# Binder design notes on a Methylobacteriaceae antidote protein

A histidine on a loop near the target's N-terminus marked this site, with side chains from different binder helices gathered around it. The target was an addiction module antidote protein from Methylobacteriaceae, and the starting design was a helical minibinder of 85 residues. All structures and outcomes here were predicted by a model, and none was checked by experiment.

Target sequence: MALETQPYDSAEHLKTPEHIAAYLDAVLEDNDPALLAHALGVIARARGMTQIAQDVGRSREQLYRTLSDKGNPQLDTLMGVLKSLGLRLSVHPVDVERSA

Starting binder sequence: MSIKERLYFKALKAIKRSSDLDVIMSLAVLAAEYAGGNKEMLEIALETVEETTGLSIKEVKEKMKEVLKDEKNPPEWLLKELSKN

Predicted complex (target, then binder):
């Protein structure tokens, strides 16, 4: 599948790792790999799928499929994509978000 | 609930947790875009920013328009809604 261009790329304004982290932290609270994969796919398209695919050693087509709501990226792919975006994984106790 | 709708609510949650205005405003635009023309969802996002920041709805709309200026193809429906009183 060729690179898909949408009329509006909603992640284009998430310009810094800090913007991306704030969003992804909320996404991660659902514990849903499909939601996370989709969110990362939107971000990766806005930031440059070609460079991210190169950084993680995958083809663009593989990364498009893996970072979709039907994908389930392997841990090394997930960590590699995050690193390419200037991010690393960290963990937090779940009780921090109890007020939501 | 659709993926788009779930991500809309995640953007709202991220807004409520943030103290960085630049981050908040970028997340507000993201939520508005996932609202996809639903005016009620847009109003909720504006109110969430108002409650989080203390800015008036007018100020929130103006700052969201500033975020959208740098976008290649900003949604016309959203620009129209943000330009209303």
């Amino acid at each position: 599948m060729a690179l898909e261009t949408q009329p509006y790329d909603s992640a284009e304004h998430l310009k810094t790792p800090e913007h991306i982290a704030a969003y992804l932290d909320a996404v991660l609270e659902d514990n849903d790999p499909a939601l996370l994969a989709h969110a990362l796919g939107v971000i990766a398209r806005a930031r440059g799928m070609t460079q991210i695919a190169q950084d993680v050693g995958r083809s663009r087509e593989q990364l498009y499929r893996t970072l979709s709501d039907k994908g389930n990226p392997q841990l090394d792919t997930l960590m590699g994509v995050l690193k390419s975006l200037g991010l690393r994984l960290s963990v937090h106790p779940v009780d921090v978000e109890r007020s939501a | 609930m659709s993926i788009k709708e779930r991500l809309y609510f995640k953007a709202l949650k991220a807004i409520k947790r943030s103290s960085d205005l630049d981050v908040i405003m970028s997340l507000a635009v993201l939520a508005a875009e996932y609202a996809g023309g639903n005016k009620e969802m847009l109003e909720i996002a504006l109110e969430t920013v108002e409650e989080t920041t203390g800015l008036s709805i007018k100020e929130v709309k103006e700052k969201m328009k500033e975020v959208l200026k740098d976008e290649k193809n900003p949604p016309e429906w959203l620009l129209k809604e943000l330009s209303k009183n």

That histidine was His13, in a target loop that also held Tyr8, Ser10, Glu12 and Lys15. The adjoining target helix presented His19, Tyr23 and Ala26, and led to an acidic patch of Glu29, Asp30 and Asp32, followed by Leu35. Binder helix 1 lay along the acidic patch and Leu35, while helix 2 faced His13, His19 and Tyr23. Each candidate was built on the best design so far and compared with it.

## 1. R17E

R17E ranked worse than the starting design. Arg17, on binder helix 1, had formed a salt bridge with target Glu29. Glutamate put a negative charge beside that same carboxylate, and the repulsion was the likely cost. Binder Ser26 also lost its hydrogen bond to target His19. The mutation was dropped.

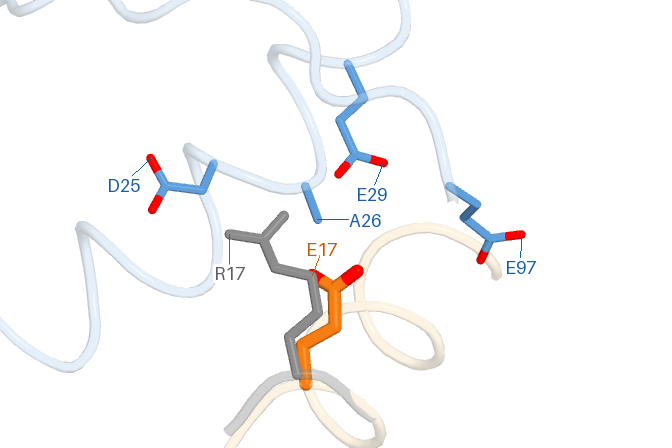
R17E near target Asp25, Ala26 and Glu29, with the old side chain in gray, the new one in orange and target residues in blue. Throughout, dashed lines are the polar contacts of just the one model drawn; the discussion ignores those that don't recur across predictions.

## 2. R17S/E33M/V67I

Together, R17S/E33M/V67I left the ranking about where it was. Binder Ser17 gave up the bridge to target Glu29. On helix 2, Met33 touched target His13 where glutamate had touched Ser10, and on helix 4, Ile67 only grazed His13, which valine had packed against. Binder Asp70 lost its bridge to target Lys15. A neutral residue at 17 seemed more tolerable than an acid, although the other mutations could have masked a cost. None was kept.

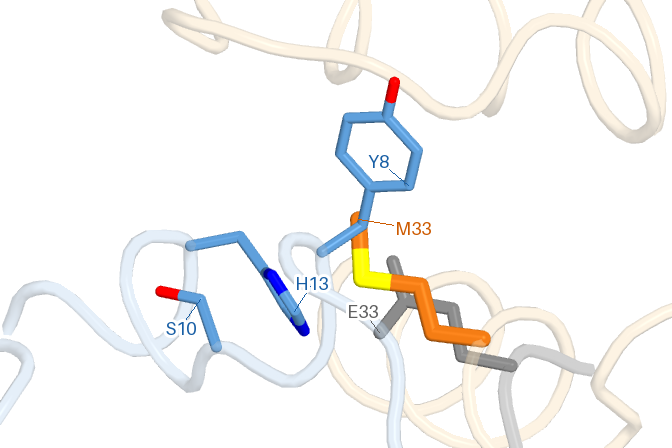
E33M beside target Tyr8, Ser10 and His13.

## 3. I3Q/A14Y/D22Q

I3Q/A14Y/D22Q ranked far worse. The model could not place this binder with confidence, so no new contacts could be read. Binder Ile3 had rested against target Leu35, His38 and Asp69, Ala14 had skimmed Ala22, Tyr23 and Ala26, and Asp22 had lain at the edge of His19. Lost hydrophobic packing at 3 or crowding at 14 were plausible causes, but could not be separated. The starting design remained the best design so far.

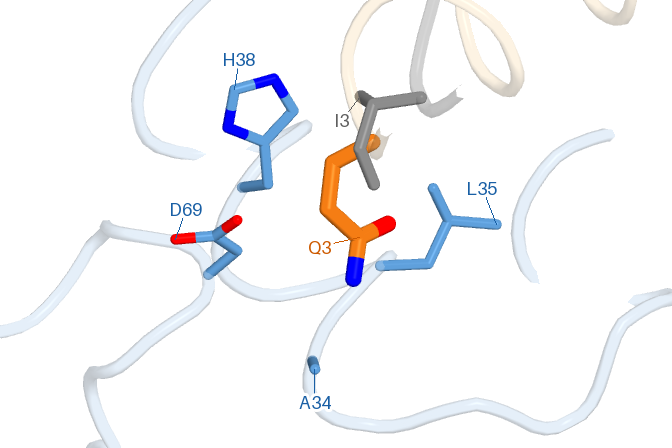
I3Q near target Ala34, Leu35, His38 and Asp69.

## 4. E33T

E33T was expected to help. Binder Glu33 had packed against target Ser10, which the shorter threonine only brushed. Binder Ser26 also traded a hydrogen bond to target His19 for packing against it. These contacts did not clearly explain the gain, though removing a charge that had no salt-bridge partner on the target may have contributed. This became the best design so far.

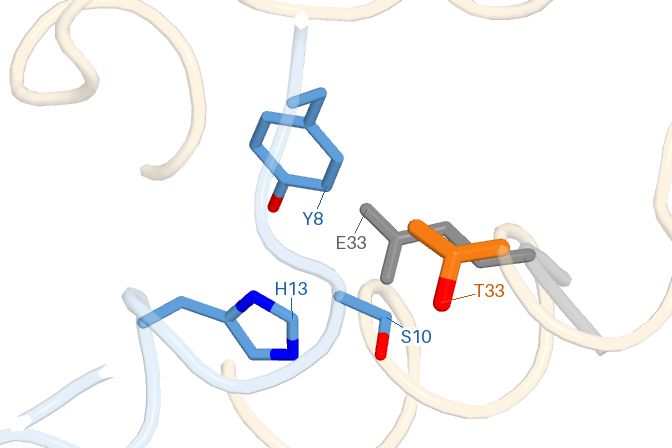
E33T facing target Tyr8, Ser10 and His13.

## 5. E71Y

With E71Y, the design ranked worse. Glu71, in a binder loop, had sat against the like-charged target Glu12. Tyrosine removed that pairing, packed against target Asp9 and His13, and hydrogen-bonded to His13. However, binder Ser26 lost its hydrogen bond to the His13 backbone, and binder Asp70 lost its bridge to target Lys15. The ring may have gained its contacts at its neighbours' expense. Glu71 stayed.

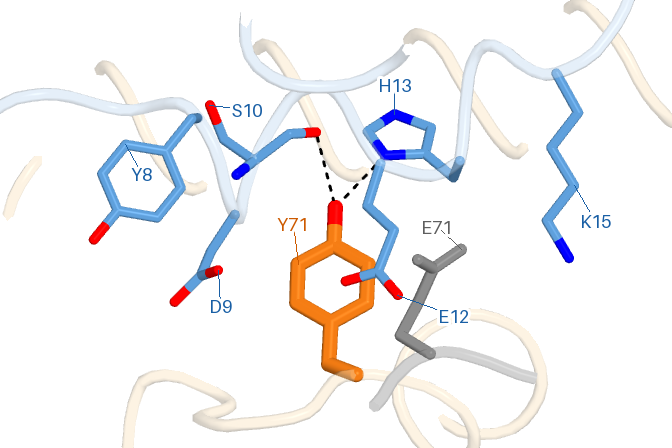
E71Y along the target loop containing Asp9, Glu12, His13 and Lys15.

## 6. R6Y/L27G/P75R

R6Y/L27G/P75R was expected to hurt badly, and its position on the target was uncertain. Binder Arg6 had bridged target Asp30 and Asp32 while lying against Leu35. Binder Leu27 had covered target Tyr23, and Pro75 had no lasting contact in the parent design. Tyrosine could not supply the charge, and glycine both removed a packing side chain and tends to destabilize helices. Either could have mattered, and the set was discarded.

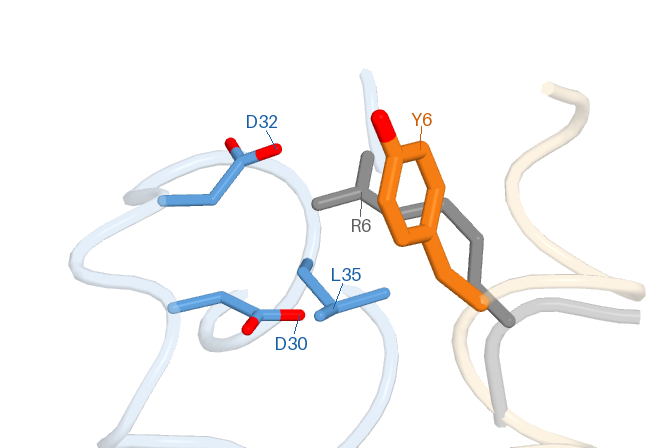
R6Y next to target Asp30, Asp32 and Leu35.

## 7. S26A

S26A ranked better. Ser26, on binder helix 2, had hydrogen-bonded with target His13 and packed against His19. Alanine kept only the His19 packing, so the design improved despite losing hydrogen bonds. Alanine favors helices more than serine does and has no hydroxyl to strip of water, which may have outweighed the loss. The mutation joined E33T in the best design so far.

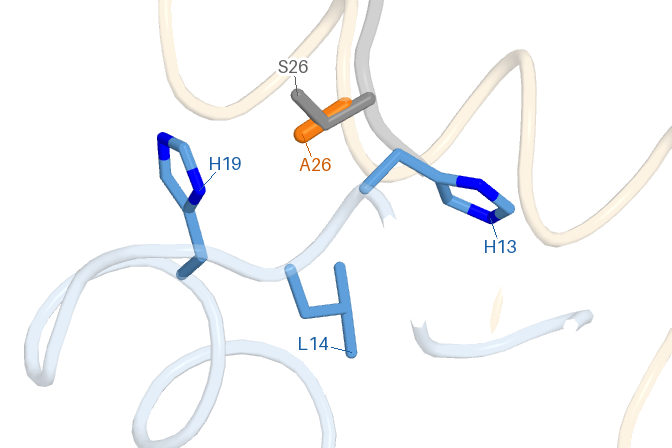
S26A among target His13, Leu14 and His19.

## 8. L27F/Y34F/D70S

The candidate carrying L27F/Y34F/D70S ranked much worse. Binder Phe27 reached target Leu14 and Ala22 as well as Tyr23, and Phe34 packed against target Val42, which tyrosine had only grazed. Ser70 lost aspartate's faint contact with target Lys15. Meanwhile, binder Asp22 and Ala26 both lost their hold on target His19. The larger ring at 27 may have levered helix 2 away there, but no variant isolated it. All were dropped.

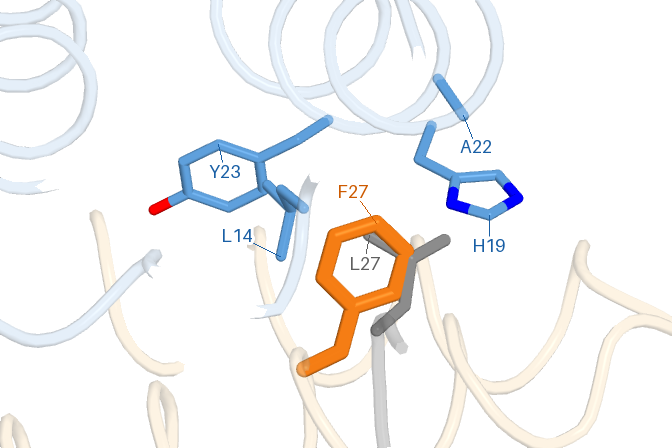
L27F with target Leu14, His19, Ala22 and Tyr23.

## 9. L30N/Y34T/V67I

L30N/Y34T/V67I ranked better. On binder helix 2, Leu30 had packed against target His13, Leu14 and Tyr23. Asparagine let go of His13, kept Leu14 and Tyr23, and hydrogen-bonded to the backbone of target Ser10. An amide suits such a spot, where exposed loop backbone borders nonpolar side chains. Binder Thr34 lightly touched Ser10 instead of Tyr23 and Val42, and Ile67 packed against His13, which valine had only brushed in the parent. The credit could not be divided, and the whole set entered the best design so far.

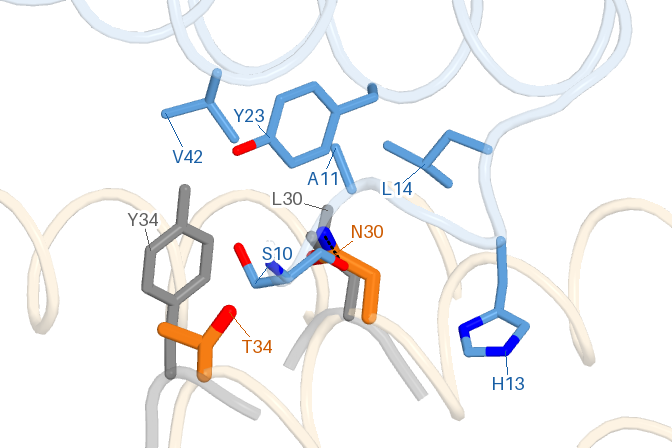
L30N and Y34T near target Ser10, His13, Leu14, Tyr23 and Val42.

## 10. R6W/D22N/E71K

The predicted effect of R6W/D22N/E71K was to hurt. Binder Trp6 still touched target Asp30, Asp32 and Leu35, but offered a hydrogen bond to Asp30 in place of arginine's salt bridges. Asn22 preserved aspartate's hydrogen bond to target His19. Lys71 paired with target Glu12, yet gave up the bridge that Glu71 now made to target Lys15. The lost charge pairs may have outweighed the new one. This candidate was set aside.

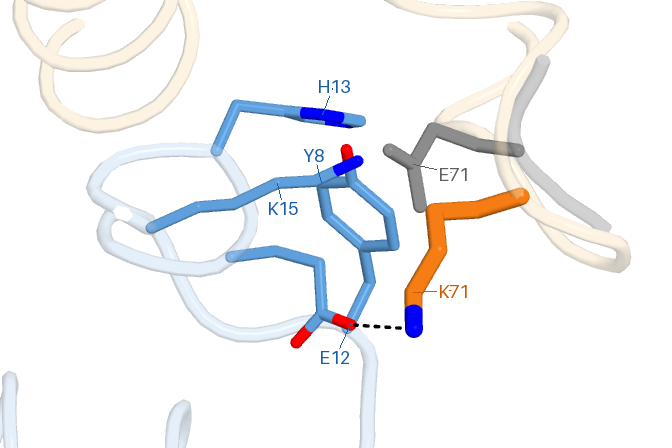
E71K near target Glu12, His13 and Lys15.

## 11. K39P

K39P made no appreciable difference to the ranking. Neither lysine nor proline at this position in binder helix 3 made a steady contact with the target. Proline often disrupts helices, but may have been tolerated here because it lay near the start of one. Lys39 was retained.

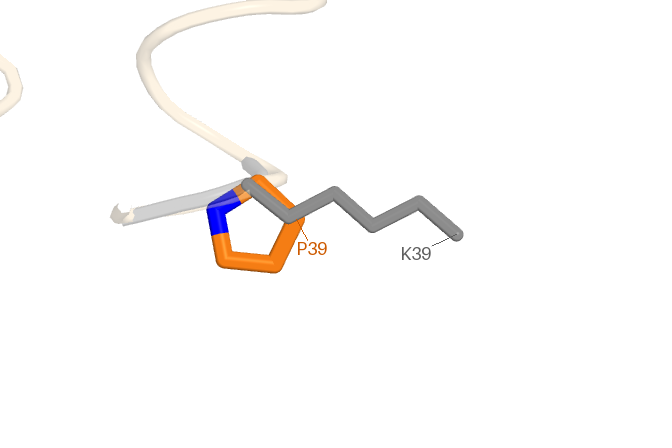
K39P, with no target residue close enough to be drawn.

## 12. V60I

V60I ranked level with the best design so far. The position, on binder helix 4, was out of steady contact with the target before and after. An extra methylene away from the interface apparently mattered little, and Val60 remained.

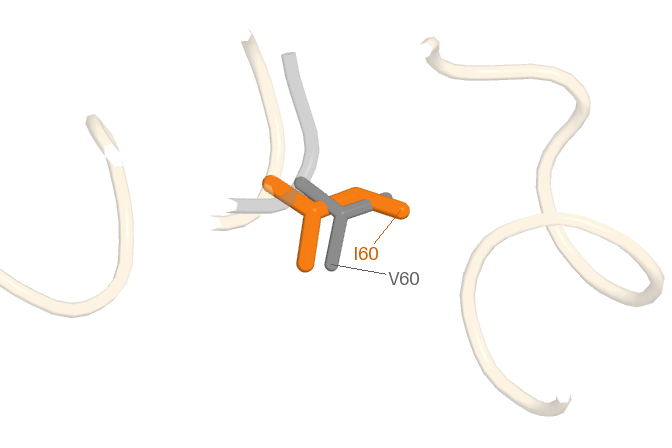
V60I, shown without target residues because none lay near enough.

## 13. N30I

N30I was expected to hurt substantially. Binder Ile30 packed more widely than asparagine, adding target Ala11 and His13 to Leu14 and Tyr23, and its backbone hydrogen-bonded to His13. It lost the side-chain hydrogen bond to the target Ser10 backbone, and binder Val23 slipped off target Glu18. This isolated comparison suggested that the amide was worth more than extra nonpolar contact. Since leucine had been workable earlier, isoleucine's branching close to the backbone may also have fitted poorly. Asn30 was kept.

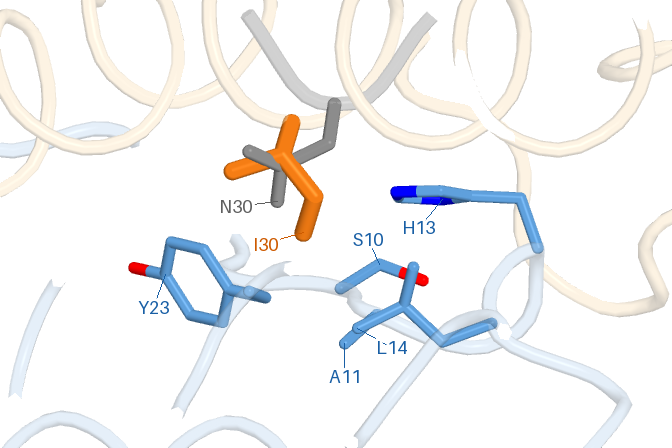
N30I surrounded by target Ser10, Ala11, His13, Leu14 and Tyr23.

## 14. V23Q

The V23Q candidate ranked worse. Val23, on binder helix 2, had packed against target Glu18 and His19. Glutamine hydrogen-bonded to the Glu18 backbone and lay against His19 and Ala22. The contacts alone did not explain the decline, though a flexible polar chain may have cost more to hold in place than compact valine. The mutation was not carried forward.

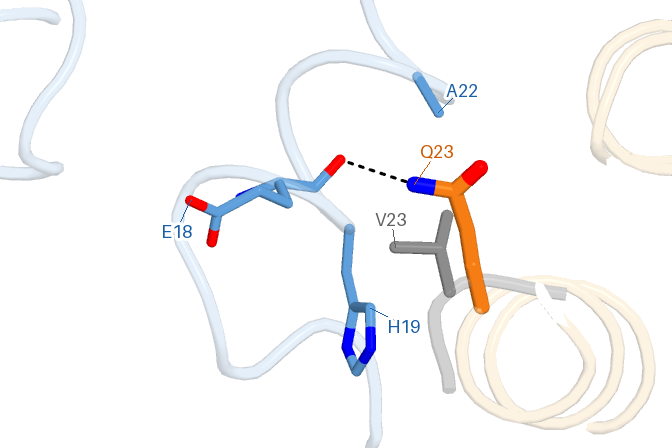
V23Q opposite target Glu18, His19 and Ala22.

## 15. R6M/K10F/P75Y

R6M/K10F/P75Y ranked far below the best design so far. Binder Met6 kept target Leu35 but lost the bridges to Asp30 and Asp32. Phe10 spread onto target Tyr23 and Leu35, giving up lysine's bridge to Asp30 and its hydrogen bond to the Ala26 backbone. Tyr75 hydrogen-bonded to target Glu12, whereas proline had rested on Tyr8. Binder Asn30 also lost target Tyr23. Leaving both aspartates without partners was a plausible cause, though not an isolated one. None was adopted.

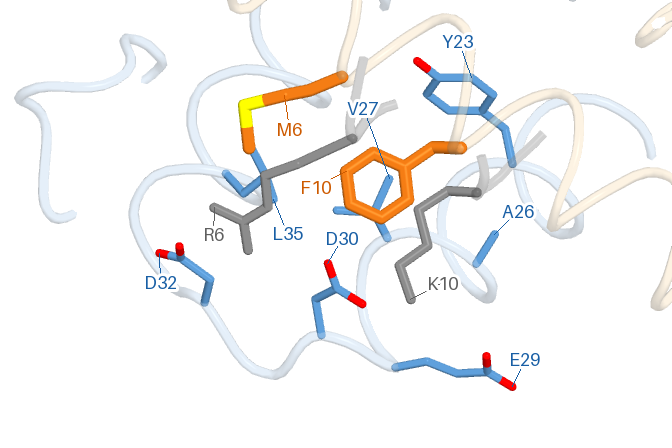
K10F and R6M near target Tyr23, Ala26, Val27, Asp30, Asp32 and Leu35.

## 16. A14R

On its own, A14R was expected to hurt a great deal. Ala14, on binder helix 1, had only skimmed target Ala22, Tyr23 and Ala26. Arginine packed against both alanines, hydrogen-bonded to the Ala22 backbone and bridged to target Asp25, as did binder Arg17. Binder Val23, however, lost target Glu18. Together with the earlier candidate containing A14Y, this suggested that the helices met too closely here for a large side chain. Ala14 stayed.

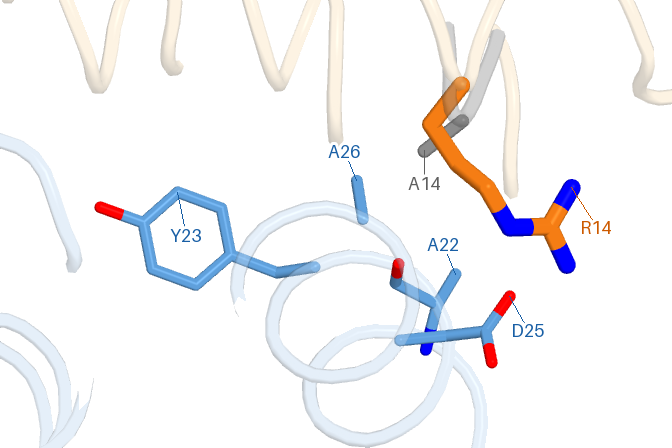
A14R against target Ala22, Tyr23, Asp25 and Ala26.

## 17. K10A

K10A ranked neither better nor worse to any real degree. Binder Ala10 still touched target Ala26 and Val27, but lost lysine's bridge to Asp30 and its hydrogen bond to the Ala26 backbone. Binder Lys13 settled against Ala26. The lysine's polar contacts therefore appeared dispensable, perhaps because binder Arg6 still paired with Asp30. The best design so far was unchanged.

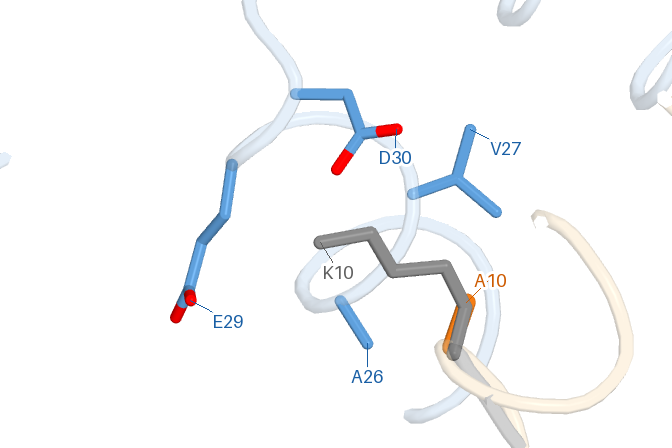
K10A beside target Ala26, Val27, Glu29 and Asp30.

## The final design

Candidate 9 was the best overall, carrying S26A/L30N/E33T/Y34T/V67I. It ranked far better than the starting design, and its interface was predicted with confidence.

Final binder sequence: MSIKERLYFKALKAIKRSSDLDVIMALAVNAATTAGGNKEMLEIALETVEETTGLSIKEVKEKMKEILKDEKNPPEWLLKELSKN

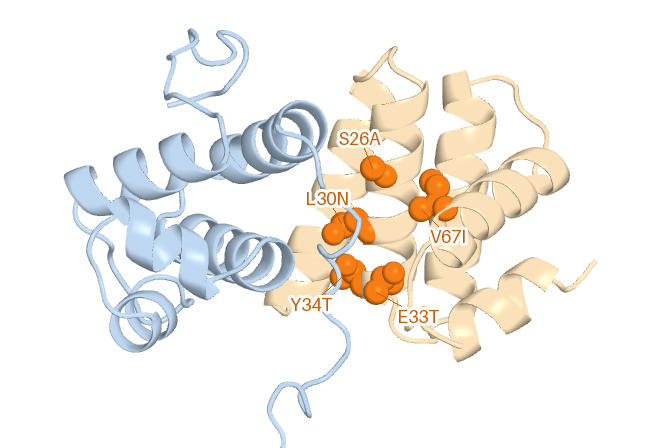
The whole final complex, with the target in pale blue, the binder in pale orange and side chains that differ from the start as orange spheres.

## What this target wants from a binder

Along the target's loop and His19, the predictions favored compact side chains on binder helix 2: valine at 23, alanine at 26, threonine at 33 and, most clearly, asparagine at 30 to reach the target Ser10 backbone. Binder Leu27 covered target Tyr23, while Val29 and Ile67 packed against His13. Thr34 and Ile67 were favored only as part of a group.

Along helix 1, the predictions favored alanine at 14 and positive charge facing the target's acidic patch, with Ile3 and Leu7 packing against target His38 and Leu35. Every candidate that replaced binder Arg6 ranked worse, though each carried other mutations. Lys10 could be spared. Binder Glu71 was best left in place, paired with target Lys15 despite the nearby Glu12.

The changes to avoid were an acid at binder position 17, bulk at 14, isoleucine at 30, glutamine at 23 and tyrosine at 71. Added contacts often came with a worse ranking, so the predictions favored side chains that fitted the available space and left their neighbours undisturbed.